Mutational analysis of a minibinder designed against RecO

The target was the DNA repair protein RecO from Candidatus Wolfebacteria, possibly a single domain of it, with the sequence: MIEYFTKALVLDQENSGEFDKLIFFYTEDLGKVVAKAKSIRKITSKLASQLEPLNFVRVRLVKKNGFQVVDALAFDKIKASQPALELVRFIKEMTFELQPDRKFWLLIRKTFQNLKNNKKFSYKPLLKALGFALDFARCSVCDSKFVVYFSKTEQVFLCRRCAPTPIKDFIEIN

The starting design was a 73-residue minibinder with the sequence: MEGELEIMLEILEQNQNERVIDLLYAFIEEEIKDPDKKKRFFSRLEQAKHATQPQLQKKQLFFLIKSIIEDIS

The site on the target comprised F96, Q99 and D101, the stretch from K128 to D143, and residues T153 to F157. Much of it lay in loops, where aromatic side chains were interspersed with polar and charged ones. The binder met it with helix 3, helix 4 and the loop between them. All structures were predicted, and every binding outcome was judged from those predictions rather than measured. In each round, mutations were applied to the best design so far, called the parent sequence.

The first round introduced H50A, and the variant was predicted to bind far less strongly than the parent sequence. H50, on binder helix 3, had rested against target F136, whereas the alanine variant could not be placed reliably on the target. Alanine has no ring to lay against a phenylalanine, so the loss of this aromatic pairing was the likely cause.

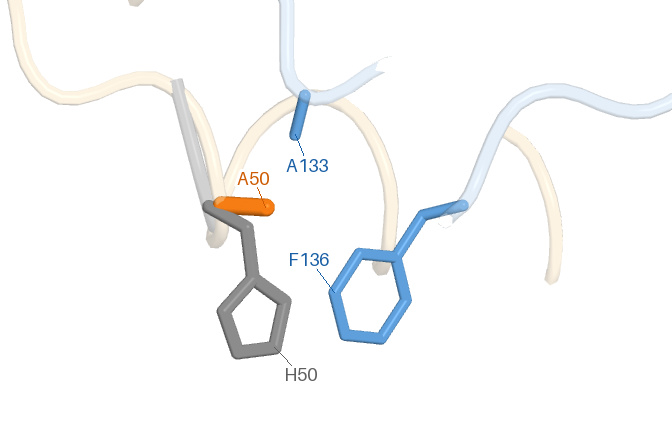
H50A near target A133 and F136, overlaid on the parent pose, with the old side chain in gray, the new one in orange and target residues in blue. Throughout, dashed lines are the polar contacts of just the one model drawn; the text goes by what most predictions agree on, which may be fewer bonds.

Round 2 combined H50Q with F63L, and the predicted binding was worse. Before mutation, H50 had contacted target F136, and F63, on helix 4, had lain against target E154 and Q155. The variant's binding mode was uncertain. Glutamine retains polarity but lacks the histidine ring, which agreed with the first round, although either mutation could have been responsible.

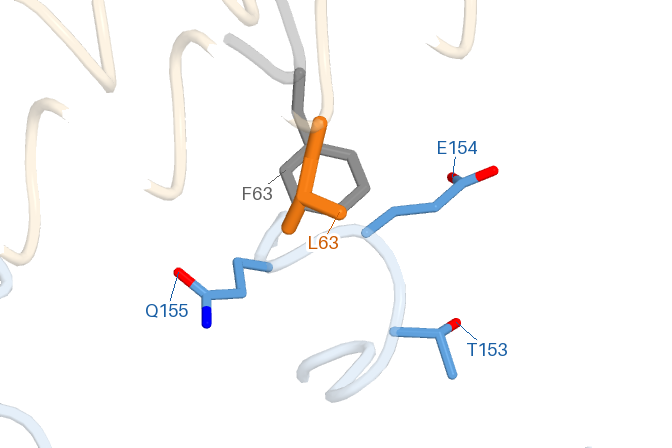
F63L beside target T153, E154 and Q155.

With R40S and K59L in place in round 3, the modelled binder fell far short of the parent sequence. R40 on helix 3 had touched target V141, and K59 on helix 4 had reached target F96 and Q155. No dependable complex emerged. Serine may have been too short to reach V141, and leucine offers no hydrogen bond to Q155, but these possibilities were not separated.

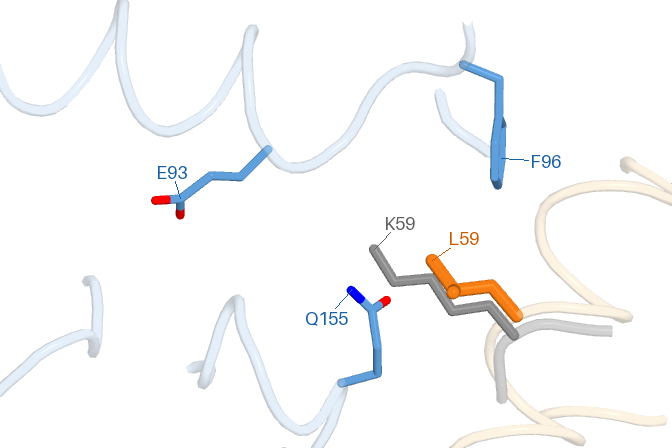
K59L among target E93, F96 and Q155.

Round 4 tested L56V, which appeared to leave predicted affinity about the same. On helix 4, leucine had covered target G131 and F132, while the shorter valine reached only F132. Binder R44 also lost its contact with target V156. A smaller hydrophobic residue thus seemed adequate here, perhaps because it still met the aromatic ring. The starting design remained the parent sequence.

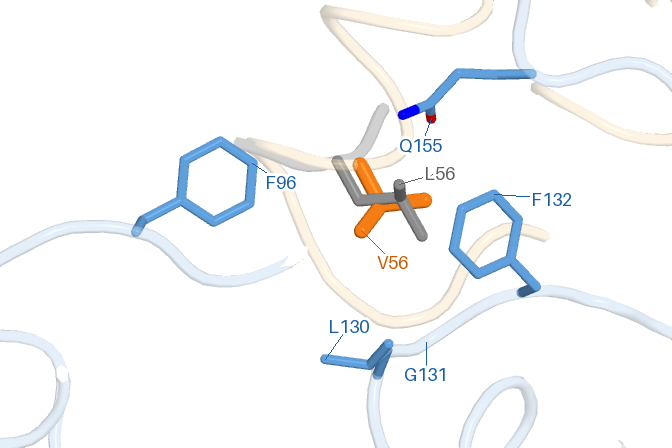
L56V with target G131, F132 and neighbouring residues.

In round 5, the variant carrying R40Q, K59S and F63L was modelled as a stronger binder and became the parent sequence. Q40 stayed against target V141, and L63 kept the contacts with target E154 and Q155. S59 still touched target F96 and now formed a hydrogen bond to Q155, against which lysine had merely rested. Elsewhere, binder R44 gained a contact with target S140 and a salt bridge to E154, while binder K39 lost its salt bridge to target D143 and binder S43 drew away from target R138. Smaller side chains may have let helix 4 settle more comfortably, though the gain belonged to the set as a whole.

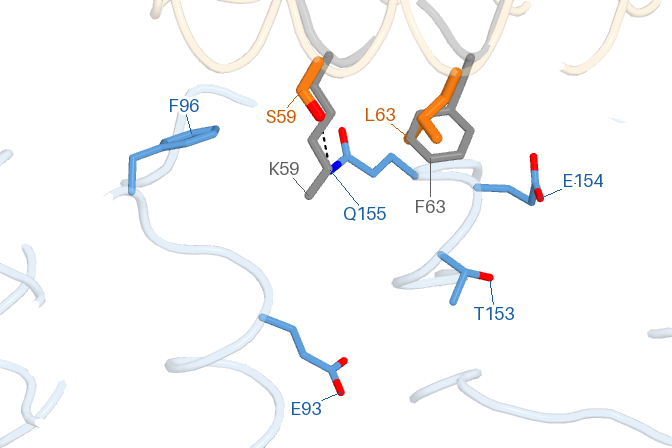
F63L and K59S facing target F96, E154 and Q155.

The Q55L variant of round 6 was predicted to bind more strongly than the parent sequence and replaced it. Glutamine, near the start of helix 4, had lain against target F96, and leucine lay against both F96 and Q99. This single mutation suggested that the surface beside the phenylalanine ring was better covered by a nonpolar side chain, which is cheaper to strip of water than an amide.

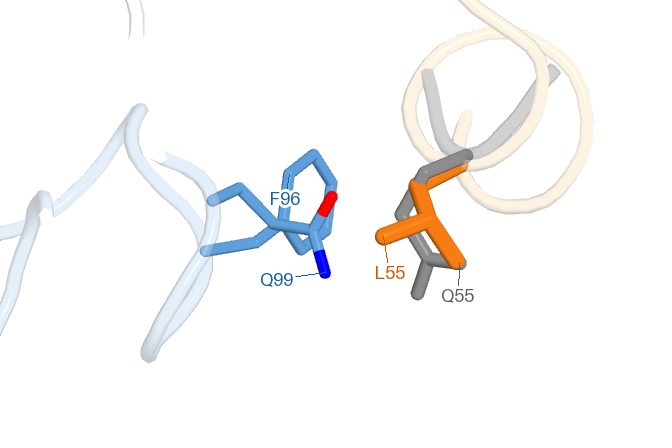
Q55L next to target F96 and Q99.

Round 7 brought together E46Y, Q53E and L55A, and the computed result was far worse. In the parent sequence, E46 on helix 3 had only grazed target F136, Q53 in the loop had contacted target G131, and L55 had covered target F96 and Q99. The variant had no well-defined position on the target. Alanine would strip away most of that cover, and glutamate would put negative charge near target D101. Both were plausible liabilities, and the effect of the tyrosine remained unknown.

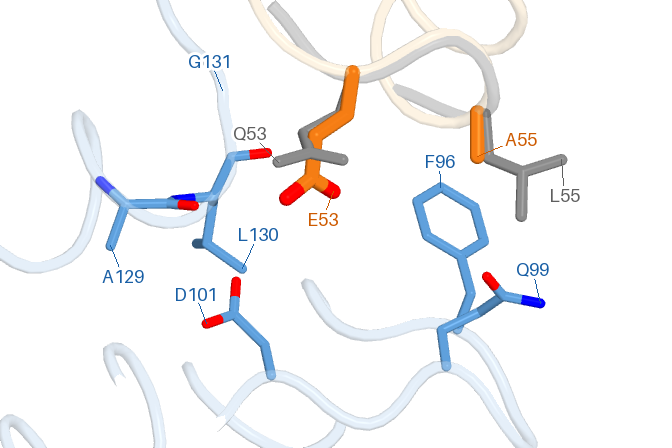
Q53E and L55A overlaid on the parent pose, near target F96, Q99, D101 and G131.

With S59K and L63F restoring the starting residues in round 8, the binder was predicted to underperform the parent sequence by a wide margin. K59 exchanged the serine's hydrogen bond to target Q155 for one to the backbone of target E93, and it lay against F96 and Q155. F63 kept Q155 but lost E154. The new hydrogen bond did not rescue the variant, which suggested that this pair of larger side chains fitted poorly around Q155.

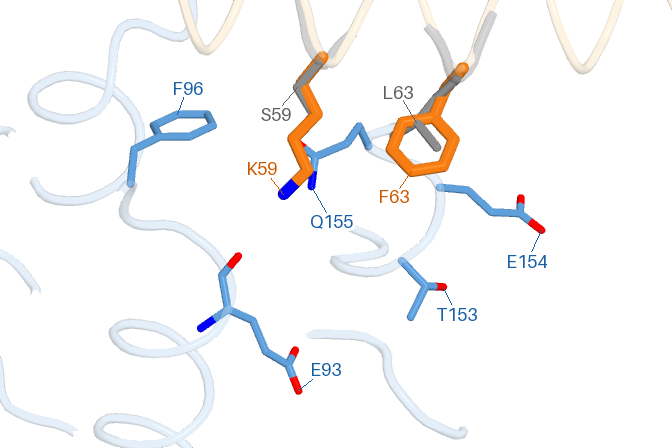
S59K and L63F with target E93, F96, E154 and Q155.

Round 9 tested Q47N alone, and the prediction pointed to a loss of affinity. Glutamine on helix 3 had made firm contact with target A137, whereas asparagine only brushed A133, F136, A137 and F157. Asparagine is shorter by one methylene group, so it probably left this hydrophobic patch underfilled while still presenting a polar amide to it.

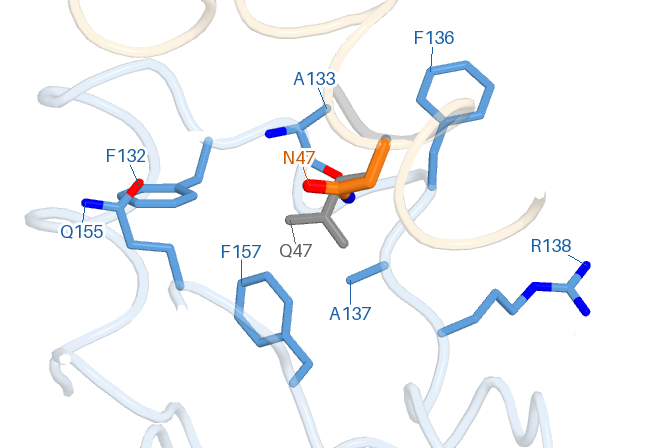
Q47N facing target A133, F136, A137 and F157.

In round 10, the variant with R44S and Q47E was modelled as a far weaker binder. R44 on helix 3 had lain along target V156 and Q47 against target A137, but the variant's pose was too uncertain to interpret. Serine lacks the reach of arginine, and glutamate would carry a charge into nonpolar surroundings. Either change could have accounted for the loss.

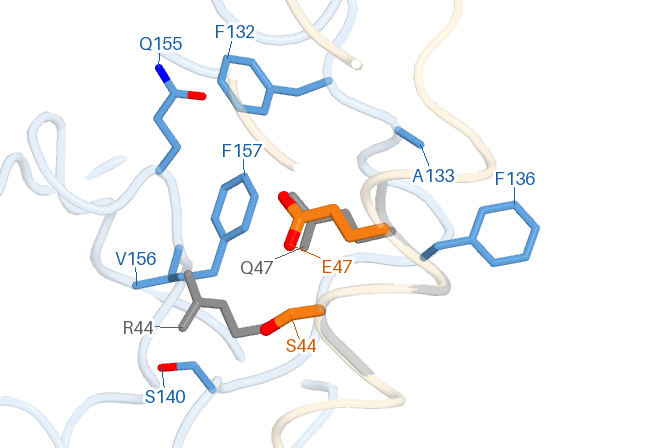
Q47E and R44S overlaid on the parent pose, near target A133, F136, V156 and F157.

The variant of round 11, carrying L56V and L63F, was expected to bind far less strongly than the parent sequence. V56 again kept target F132 and lost G131, while F63 added target T153 to the E154 and Q155 that leucine had touched. Since L56V had been about neutral in an earlier background, suspicion fell mainly on the phenylalanine. Its broader contact did not explain the loss, although a rigid ring may have been harder to accommodate.

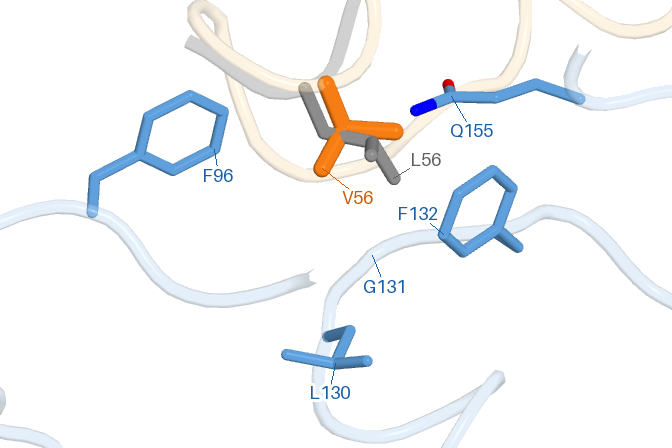
L56V beside target L130, G131 and F132.

Round 12 combined R44V, A51S and L55A, and predicted binding was far worse. R44 had contacted target V156, A51 in the loop had lightly touched target G131 and A133, and L55 had covered target F96 and Q99. No reliable placement was found for the variant. Shortening positions 44 and 55 had each accompanied a large loss before, so removal of contact surface was a reasonable but unproven explanation.

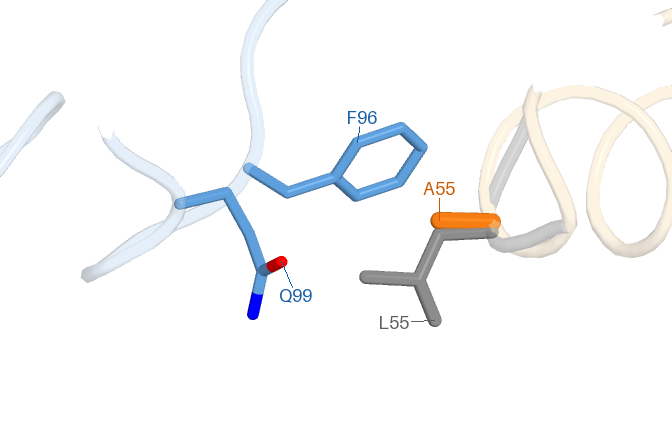
L55A overlaid on the parent pose, beside target F96 and Q99.

With E30K and Q40R in round 13, the binder outperformed the parent sequence in the prediction, and both mutations were carried forward. Position 30, on helix 2, made no persistent contact with the target as either residue. R40 still lay against target V141 but lacked the hydrogen bond that glutamine had made to its backbone. The contacts therefore did not account for the gain. Added positive charge may have complemented acidic target residues such as D143 and E154.

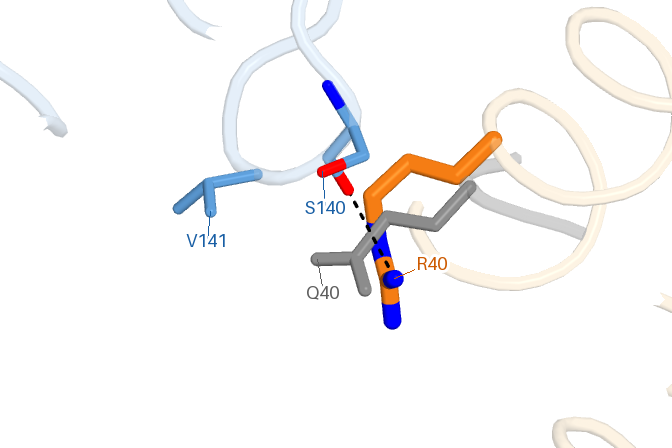
Q40R near target S140 and V141.

Round 14 paired Q47L with Q53R, which gave a predicted gain in affinity and a new parent sequence. Q47 had by then contacted target F136 and A137, and leucine extended this to A133 and F157, filling the patch that asparagine had only brushed. In the loop, Q53 had touched target L130 and G131. Arginine kept G131, formed a salt bridge with target D101 and donated a hydrogen bond to the backbone of A129. Binder S43 also regained its contact with target R138. Each mutation suited its surroundings chemically, but their shares of the gain were unresolved.

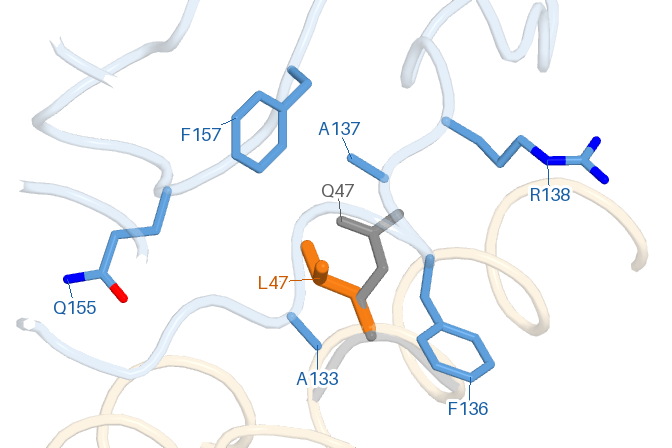
Q47L among target A133, F136, A137 and F157.

In round 15, the variant bearing R40H, Q60T and L63F was modelled as a far weaker binder. H40 left target V141 for S140, touching it and hydrogen bonding to its backbone. On helix 4, Q60 had lain against target F132, whereas T60 instead formed a hydrogen bond to target Q155. F63 again added T153 to the contacts with E154 and Q155. The new hydrogen bonds apparently failed to offset the lost nonpolar contacts, the return of phenylalanine, or both.

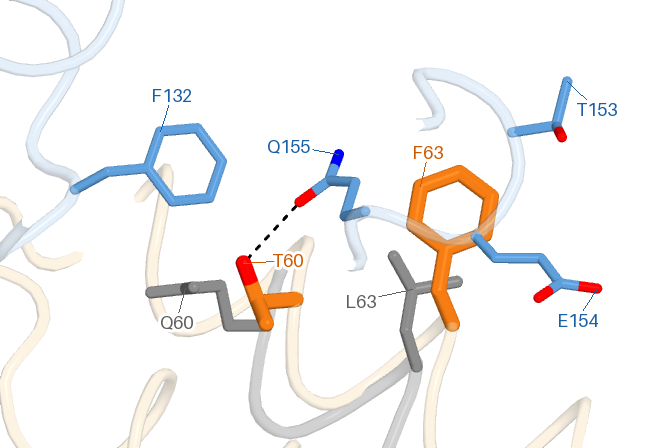
L63F and Q60T with target F132, T153, E154 and Q155.

The variant of round 16, with R44V, L55Y and L56F, was predicted to bind far less strongly than the parent sequence. R44 had rested on target V156, L55 on F96 and Q99, and L56 on G131 and F132, but the variant adopted no trustworthy pose. Adjacent aromatic rings may have crowded the start of helix 4, although the shortening of R44 could equally have been the cause.

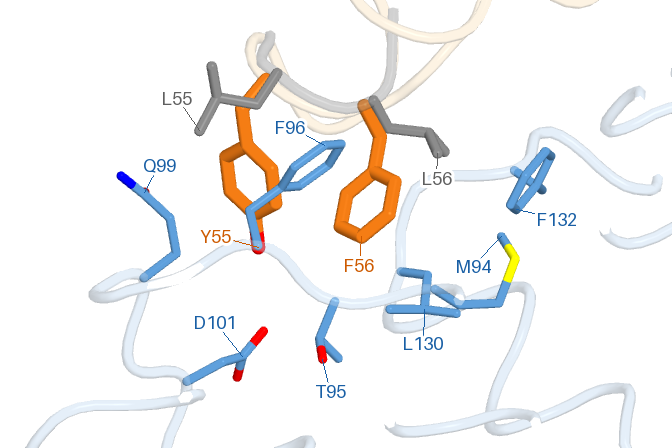
L56F and L55Y overlaid on the parent pose, near target F96, Q99, L130 and F132.

The best design overall was that of round 14, which had a confidently modelled interface and was predicted to bind far better than the start. It carried E30K, Q47L, Q53R, Q55L, K59S and F63L, with position 40 back at arginine, and had the sequence: MEGELEIMLEILEQNQNERVIDLLYAFIEKEIKDPDKKKRFFSRLELAKHATRPLLQKSQLFLLIKSIIEDIS

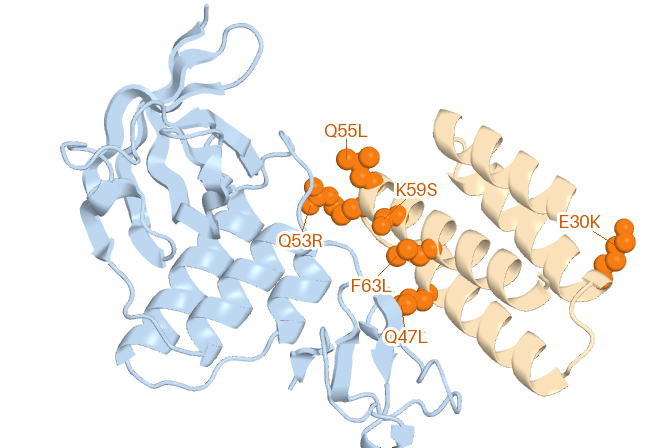
The whole final complex, with the target in pale blue, the binder in pale orange and the side chains that differ from the start as orange spheres.

Taken together, the predictions favored medium-sized nonpolar side chains against the target's aromatic residues. These were binder L47 in the patch formed by A133, F136, A137 and F157, L55 against F96 and Q99, and L56 against F132, where valine had been tolerated in the starting design. The ring of binder H50 was favored against target F136. Around target Q155, the preferred combination was a small hydrogen-bonding serine at position 59 and leucine at position 63. Long side chains were retained at R40, R44 and Q60, against target V141, V156 and F132 respectively. Positive charges met acidic target residues, R53 pairing with D101 and K39 with D143, while the backbone of binder T52 hydrogen bonded to that of target G131.

The predictions argued most directly against alanine at position 50 and asparagine at position 47. With less certainty, because the mutations came in combination, they also disfavored phenylalanine at 63, shorter residues at 44, alanine at 55, glutamate at 47 or 53, and paired aromatic residues at 55 and 56.